The target is a histidine phosphatase family protein from Campylobacterales, and the sequence shown may be one domain of it. Enzymes of this family work through a catalytic histidine. The binder is a 63-residue minibinder. Every structure here was modelled, and every change in binding is a prediction rather than a laboratory measurement.

Target sequence: MELTLLRHAPPHQEYYGCYNGHTDIPIDIACFEHAKIQPLLHHQFDRIYSSDLQRCTATLEAMGVTAFIADARLREVRFKPSIEGKTFAQIEGQEDFNSRYLDSKESWHKYICDESFEIFQARIQSFLDELPKDKNILICSHGGTISMVLSLLNTTIENNSLKYLDHITVSLR

Starting binder sequence: MKEMTESDKELYREAIRLALRMRSGPNREEDRKELDSVRAILRSRGFEDQVAARIKSLLAIQD

Computed backbone of the complex, before any changes:
Amino acid sequence: MELTLLRHAPPHQEYYGCYNGHTDIPIDIACFEHAKIQPLLHHQFDRIYSSDLQRCTATLEAMGVTAFIADARLREVRFKPSIEGKTFAQIEGQEDFNSRYLDSKESWHKYICDESFEIFQARIQSFLDELPKDKNILICSHGGTISMVLSLLNTTIENNSLKYLDHITVSLR
Amino acid sequence: MKEMTESDKELYREAIRLALRMRSGPNREEDRKELDSVRAILRSRGFEDQVAARIKSLLAIQD
Repeated sequence: MELTLLRHAPPHQEYYGCYNGHTDIPIDIACFEHAKIQPLLHHQFDRIYSSDLQRCTATLEAMGVTAFIADARLREVRFKPSIEGKTFAQIEGQEDFNSRYLDSKESWHKYICDESFEIFQARIQSFLDELPKDKNILICSHGGTISMVLSLLNTTIENNSLKYLDHITVSLR
Repeated sequence: MKEMTESDKELYREAIRLALRMRSGPNREEDRKELDSVRAILRSRGFEDQVAARIKSLLAIQD
């Protein structure tokens, strides 16, 4: 199986740096860089999946993809109501913020997310378990979800530089 | 991998704060200058790769 992980196209700039999570924001089609997805247009995918949030489905539609399966398990992590839609500067100003929460991935996740790490991991693992073997697969999803996929596949690759419309391809046995 | 002292962790934490603020904060250029200074210190102590990886990981869930 070959798995290609695509991060959705950019939203409007007012959303940059926000913890958008399950907030269903649109993409900014005027900022859609077609040159970045050209390599994917020449690739034959057996199956195409997307997060069901519009920034992912609209990305595939803007690429001219007419057939894909939307799956809610591919959503970004769900943040707490006090975090959703906020920038880090706004979160840093909240009364319960403590900079020591930044010391680890676990402590930060526990502070900002309504969805536990275990629940987030489990829904993505459930999706991966259902994938057909020995197929070329495209998944359009979010930064946090792509990082979780790479972790669950026991890759040494961390999602530490994927920008909007970037992709990573992983070969699996 | 070299372990961080408490002093190293304070600088590490500050670097992360500044990087996350820069994405959409009102003082982006001020934060950039300070971030560059803090990261230079962490680099001289051997922590640049660890700092860079952590910042990128945390930025991945912001959008």

The site on the target mixes greasy and charged ground. Phe88, Leu102 and Trp108 offer nonpolar surface, with Glu92 and Asp103 as acids nearby. Tyr19 and Phe79 form a second nonpolar area, close to the basic residues Arg7 and Arg55.

In the starting design, helix 1 of the binder placed Arg13 against the target's Asp103, and both Arg17 and Arg21 against its Glu92. Leu20 covered Phe88. From helix 3, Leu58 met the target's Trp108 and Ile61 met Tyr19 and Phe79, while the C-terminal Asp63 paired with Arg7. Each variant below was built from the reference, meaning the best design so far, which at first was this one.

## Y12F/I61Y

This variant joined a substitution in helix 1, Y12F, to one in helix 3, I61Y. It was a better predicted binder than the starting design and became the reference, so Phe12 and Tyr61 were carried forward. Ile61 had touched the target's Tyr19 and Phe79. Tyr61 kept both, spread onto Val77, His109, Ile112 and Gly144, and hydrogen-bonded to His109. A larger aromatic side chain with a polar hydroxyl probably suited this mixed pocket. Phe12 lost the slight contact Tyr12 had made, and its share in the result is unknown.

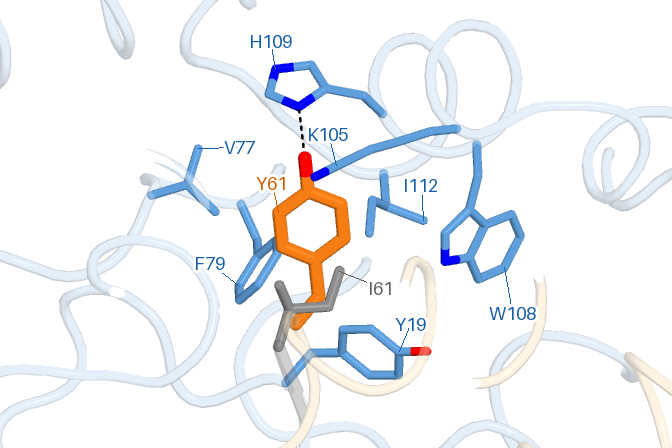
Close-up of I61Y with the target's Tyr19, Val77, Phe79, His109 and Ile112; the old side chain is gray, the new one orange and the target's residues blue. Throughout, dashed lines are the polar contacts of just the one model drawn; some don't hold up in repeat predictions, and the text doesn't count them.

## R13P/L20M/Q62R

Here R13P and L20M fell in helix 1 and Q62R in the C-terminal loop. Predicted affinity fell far below the reference, which was kept. Arg13 had lain on the target's Ser99 and Arg100 and formed a salt bridge with Asp103; Pro13 had only marginal contact there. Met20 still covered Phe88. Arg62 stayed on Gly17 and Tyr19 but lost the hydrogen bonds to Arg7 and Tyr19. Losing the positive charge beside Asp103 may have contributed, though the substitutions were not separated.

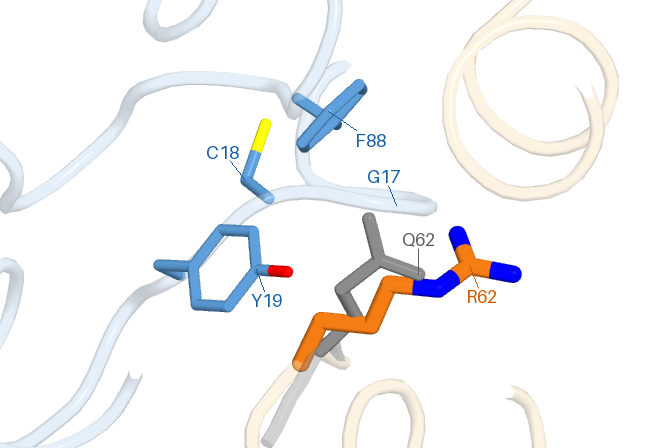
Close-up of Q62R with the target's Gly17, Cys18, Tyr19 and Phe88.

## I16A/R17A/L20M

All three substitutions, I16A, R17A and L20M, lay in helix 1. The variant was a better predicted binder than the reference and replaced it, so Ala16, Ala17 and Met20 joined Phe12 and Tyr61. Ala16 nearly lost the target's Leu102, and Ala17 gave up Arg17's salt bridge with Glu92 while still touching Phe88. Met20 reached beyond Phe88 to Leu102 and Trp108. That added nonpolar contact may have outweighed the losses, and the binder's Arg21 could still pair with Glu92.

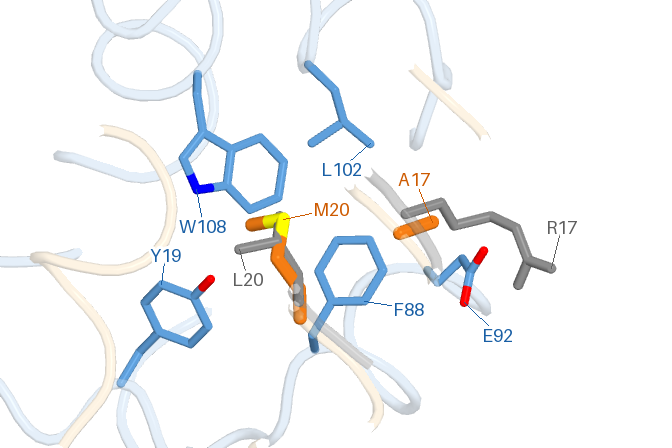
Close-up of L20M and R17A with the target's Phe88, Glu92, Leu102 and Trp108.

## S24G/L58F/D63N

S24G sat in the loop after helix 1, L58F in helix 3 and D63N at the C-terminus. The result was a poorer predicted binder, and the reference stood. Gly24 lost most of Ser24's contact with the target's Gly17 and Thr87, whereas Phe58 gained Ser104 and Lys105. Asp63 had formed a salt bridge with Arg55 and hydrogen bonds with His8 and Asn20. Asn63 kept the backbone pairing with Gly17 and Cys18 but lost those side-chain bonds. Removing a negative charge from beside a target arginine is a plausible cost.

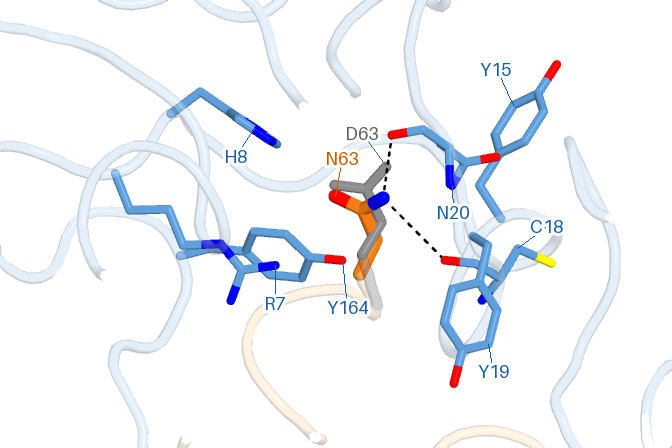
Close-up of D63N with the target's His8, Cys18, Tyr19, Asn20 and Tyr164.

## P26H/K33A/L58M

P26H was in a loop, K33A in helix 2 and L58M in helix 3. Predicted affinity fell relative to the reference, which was retained. Positions 26 and 33 had no lasting contact with the target before or after. Met58 held on to Leu102 and Trp108 and added Ser104 and Lys105, so the contacts do not explain the drop.

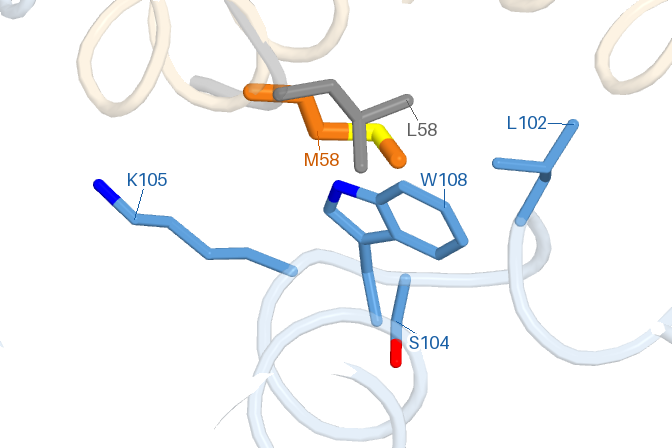
Close-up of L58M, made alongside P26H and K33A, with the target's Leu102, Ser104, Lys105 and Trp108.

## P26H/L58M

This variant carried P26H and L58M without the change at position 33. Again it was a poorer predicted binder than the reference, which did not change. K33A was therefore not needed for a decline. Met58 made the same broader contacts, but Ser24 let go of the target's Gly17 and Thr87, and Lys56 of Ser161. Those losses may have mattered, though Ser24 had kept its contacts in the preceding variant, which also declined.

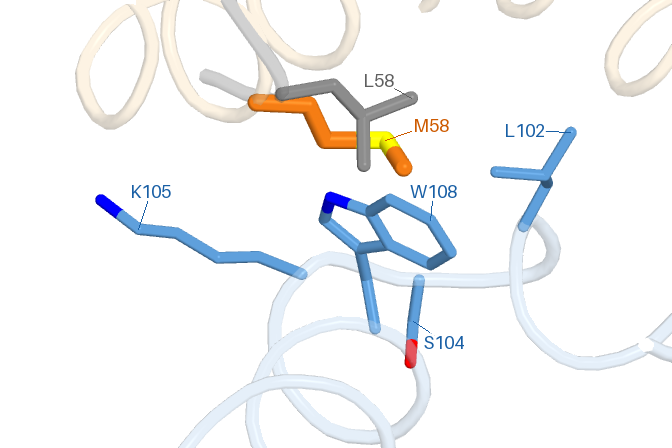
Close-up of L58M, made alongside P26H only, with the target's Leu102, Ser104, Lys105 and Trp108.

## P26H/L42F/L58M

L42F, in helix 2, was now combined with P26H and L58M. Compared with the reference, predicted affinity was lower, and no substitution was adopted. Neither Leu42 nor Phe42 settled against the target. Met58 behaved as before, and Ser24 again lost Gly17 and Thr87. The contacts leave unclear whether position 26, position 58 or both carried the cost.

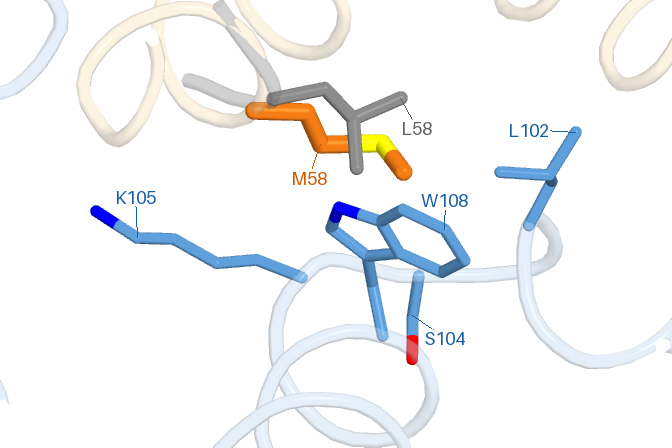
Close-up of L58M, made alongside P26H and L42F, with the target's Leu102, Ser104, Lys105 and Trp108.

## R13I/A53M/D63L

R13I was in helix 1, A53M in helix 3 and D63L at the C-terminus. This was a far poorer predicted binder than the reference, which stayed in place. The binder also settled differently on the target. Ile13 left Asp103 for Glu92, Met53 gained contact with Asp103, and Leu63 lost the salt bridge with Arg55. Replacing charged side chains with nonpolar ones at both ends of the interface probably hurt, but the two effects cannot be divided.

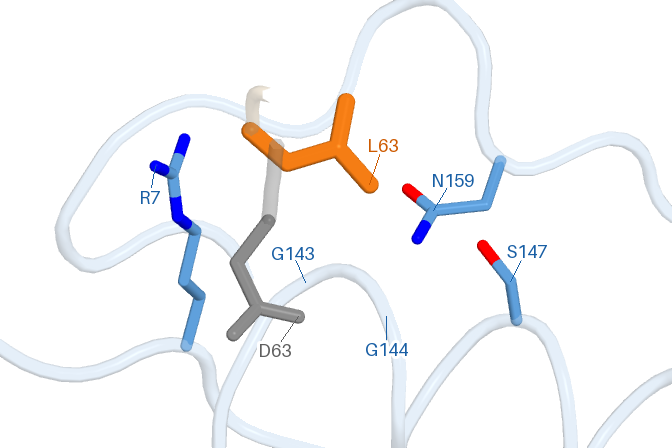
Close-up of D63L, with the old binder laid onto the new pose, and the target's Arg7, Gly143, Gly144, Ser147 and Asn159.

## R13K/A53W/Y61F

The substitutions were R13K in helix 1, with A53W and Y61F in helix 3. Predicted affinity dropped far below that of the reference, so Arg13, Ala53 and Tyr61 remained. Lys13 kept the salt bridge with the target's Asp103 but no longer covered Ser99 and Arg100. Trp53 found no lasting contact. Phe61 still filled much of the pocket, yet without a hydroxyl it lost the hydrogen bond to His109. Either loss could have contributed.

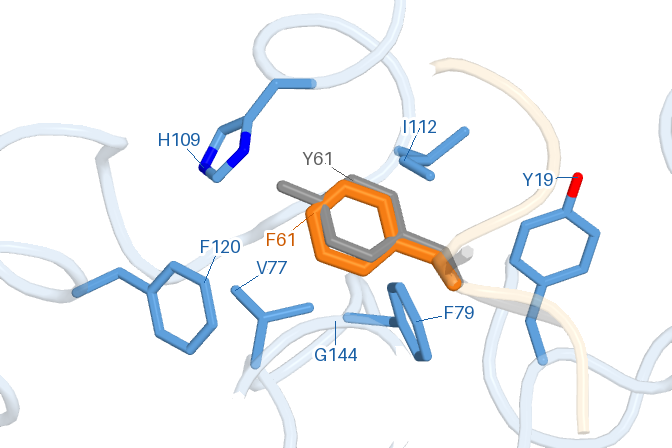
Close-up of Y61F with the target's Tyr19, Val77, Phe79, His109, Ile112, Phe120 and Gly144.

## R13V/K56Y

R13V in helix 1 was paired with K56Y in helix 3. The variant was a far poorer predicted binder, leaving the reference unchanged. Val13 still touched Ser99 and Asp103 and added Leu102, but an uncharged side chain cannot form a salt bridge with the target's Asp103. Tyr56 kept Ser161 and gained Asn160. The missing charge at position 13 is the likelier reason.

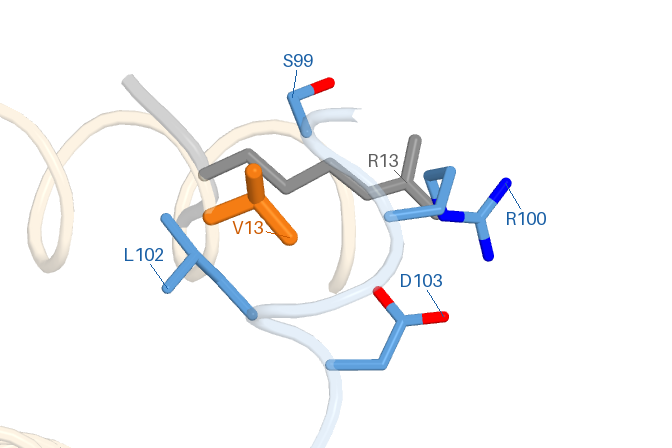
Close-up of R13V with the target's Ser99, Arg100, Leu102 and Asp103.

## R13K/R23F/D63N

R13K and R23F were in helix 1, and D63N was at the C-terminus. Predicted affinity was far lower than the reference's, and the reference held. The binder took up a shifted position in which Lys13 met Glu92 instead of Asp103. Phe23 lay on the target's Ser161, where Arg23 had been near the like-charged Arg7. Asn63 lost the salt bridge with Arg55. The loss of charge pairing at Asp103 and Arg55 may account for part of the fall.

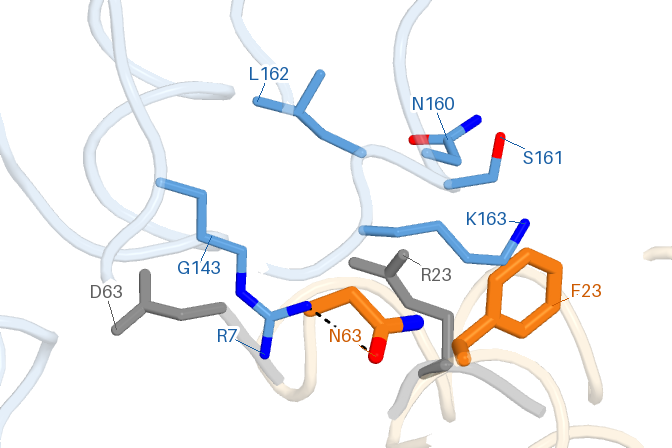
Close-up of D63N and R23F, with the old binder laid onto the new pose, and the target's Arg7, Gly143, Asn160 and Ser161.

## R13W/R54K/D63Q

R13W lay in helix 1, R54K in helix 3 and D63Q at the C-terminus. Set against the reference, this was a far poorer predicted binder, and nothing was carried forward. The binder shifted again. Trp13 moved to Phe88 and Glu92, while Lys54 formed its own salt bridge with the target's Asp103. Gln63 touched Tyr19, Asn20 and Phe79 but, being neutral, could not replace the salt bridge with Arg55, a probable part of the cost.

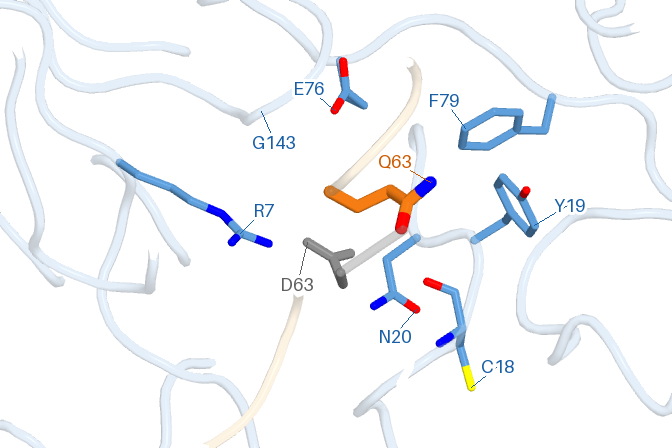
Close-up of D63Q with the target's Arg7, Cys18, Tyr19, Asn20, Phe79 and Gly143.

## R13Q/A17W/A60S

R13Q and A17W changed helix 1, and A60S changed helix 3. Predicted affinity fell far below the reference, which was kept. Gln13 still lay on the target's Ser99 and Arg100 but lost the salt bridge with Asp103. Trp17 gained Leu102 and a hydrogen bond to Glu92, and Ser60 preserved the backbone pairing with Gly144. The lost charge at position 13 may have outweighed these gains.

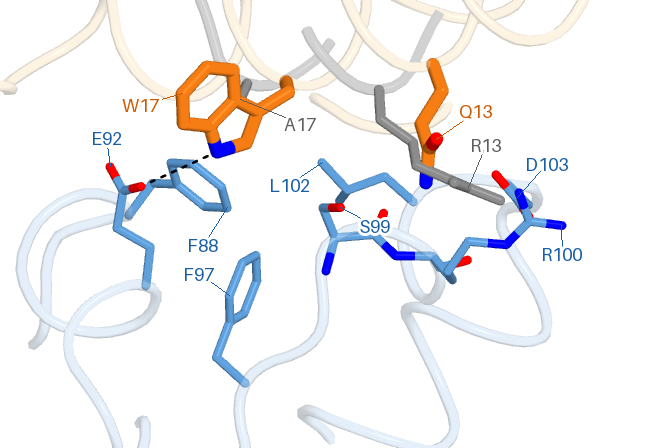
Close-up of R13Q and A17W with the target's Phe88, Glu92, Ser99, Arg100, Leu102 and Asp103.

## K56H/L58Y/Y61H

K56H, L58Y and Y61H all fell in helix 3. The variant was predicted to bind about as well as the reference, which was not replaced. His61 kept Tyr19, Phe79 and Ile112 but lost other contacts, including the hydrogen bond to His109. Tyr58 gained Ser104 and Lys105, and its side chain hydrogen-bonded to the backbone of the target's Leu102 and Ser104. Gains at position 58 may have offset losses at 61.

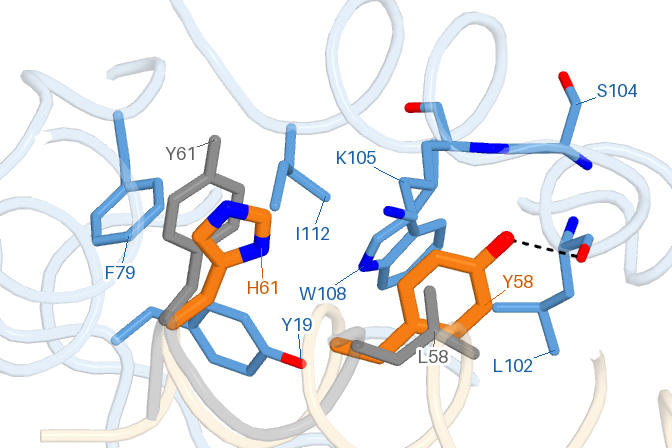
Close-up of Y61H and L58Y with the target's Tyr19, Phe79, Leu102, Ser104, Lys105, Trp108 and Ile112.

## R13Q/R21N/Y61I

R13Q and R21N altered helix 1, and Y61I altered helix 3. It was a far poorer predicted binder than the reference, which remained. The binder's position shifted. Gln13 turned to Glu92, Asn21 lost both Phe88 and the salt bridge with Glu92, and Ile61 gave up Tyr19, Val77 and Phe79. Removing two positive charges facing an acidic stretch of the target probably contributed, alongside the smaller side chain at 61.

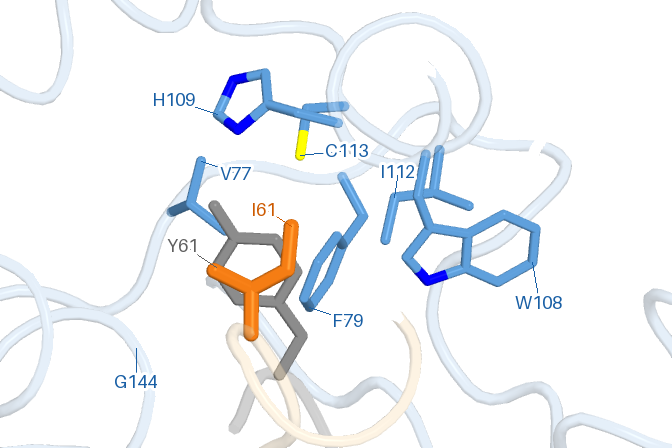
Close-up of Y61I with the target's Val77, Phe79, His109, Ile112 and Gly144.

## F12Q/R13N/L58F

F12Q and R13N were in helix 1, L58F in helix 3. Predicted affinity was again far below the reference, which stayed as it was. Gln12 made no lasting contact. Asn13 hydrogen-bonded to Asp103, but it is shorter and neutral, so the salt bridge and the cover over Ser99 and Arg100 were gone. This may have outweighed Phe58's wider contact with the target's Ser104 and Lys105.

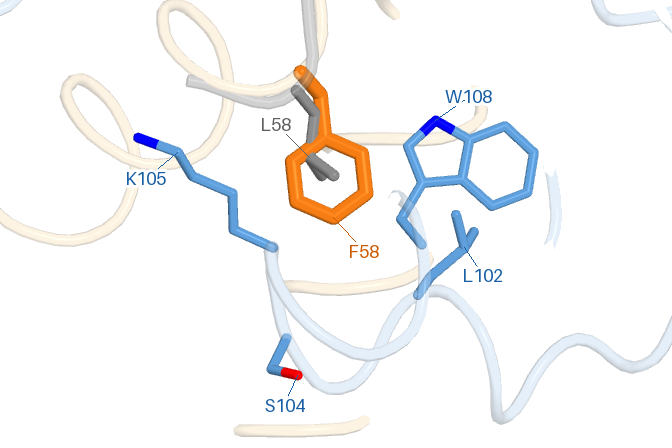
Close-up of L58F with the target's Leu102, Ser104, Lys105 and Trp108.

## R13Y/A17S/L58V

R13Y and A17S were in helix 1, L58V in helix 3. The variant was a far poorer predicted binder, and the reference was unchanged. The binder settled in a different position. Tyr13 met Phe88 and Glu92 rather than Asp103, Ser17 lost Phe88, and Val58 lost Leu102 and Trp108. The loss of charge at 13 and of nonpolar contact at 58 both fit the fall.

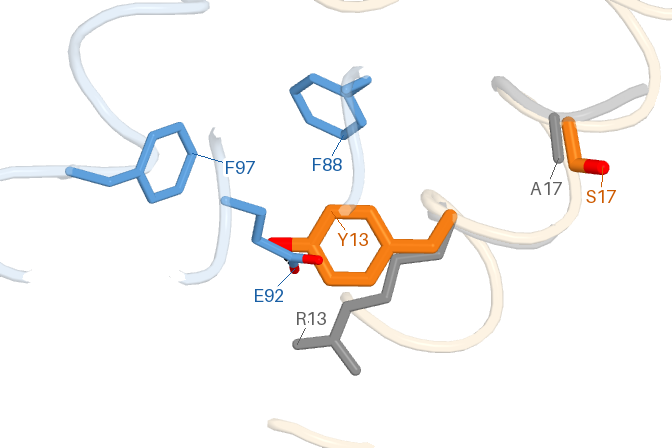
Close-up of R13Y and A17S, with the old binder laid onto the new pose, and the target's Phe88, Glu92 and Phe97.

## What this target wants from a binder

The overall best was the I16A/R17A/L20M variant, which also carried Y12F and I61Y. It was a far better predicted binder than the starting design.

Final binder sequence: MKEMTESDKELFREAAALAMRMRSGPNREEDRKELDSVRAILRSRGFEDQVAARIKSLLAYQD

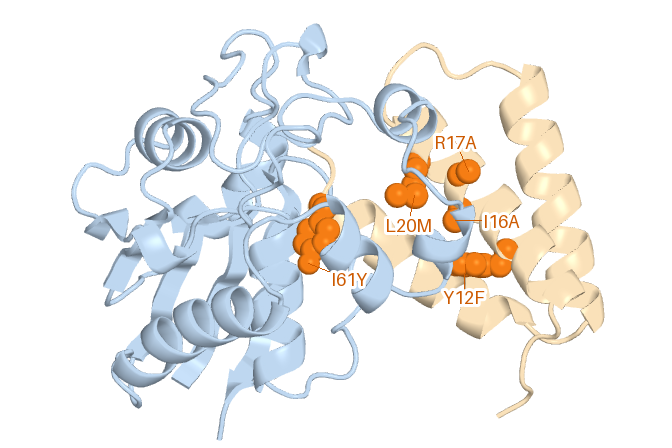
The whole final complex, with the target pale blue, the binder pale orange, and the side chains that differ from the start shown as orange spheres.

The predictions favored arginine at position 13, where it covered the target's Ser99 and Arg100 and paired with Asp103. Every replacement lost the salt bridge, the cover or both, and every such variant fell far, though always with other substitutions present. Position 63 favored aspartate, whose charge met Arg55; asparagine, glutamine and leucine all appeared in declining variants. Arg21, paired with Glu92, looked worth keeping, on thinner evidence.

Position 61 seemed to want a large aromatic side chain that can also hydrogen-bond. Tyrosine served well, and histidine was tolerated in company with Tyr58. At position 20, methionine suited the nonpolar surface of Phe88, Leu102 and Trp108, and alanine at 17 was compatible with it. Leucine remained the choice at 58: phenylalanine, methionine and valine came with declines, tyrosine with no clear change. There, more contact did not ensure stronger predicted binding.

What the predictions advise against is neutralizing the charges at 13 and 63, or trading them for greasy bulk. None of these positions was tested alone, so each lesson is a tendency, not a proven cause.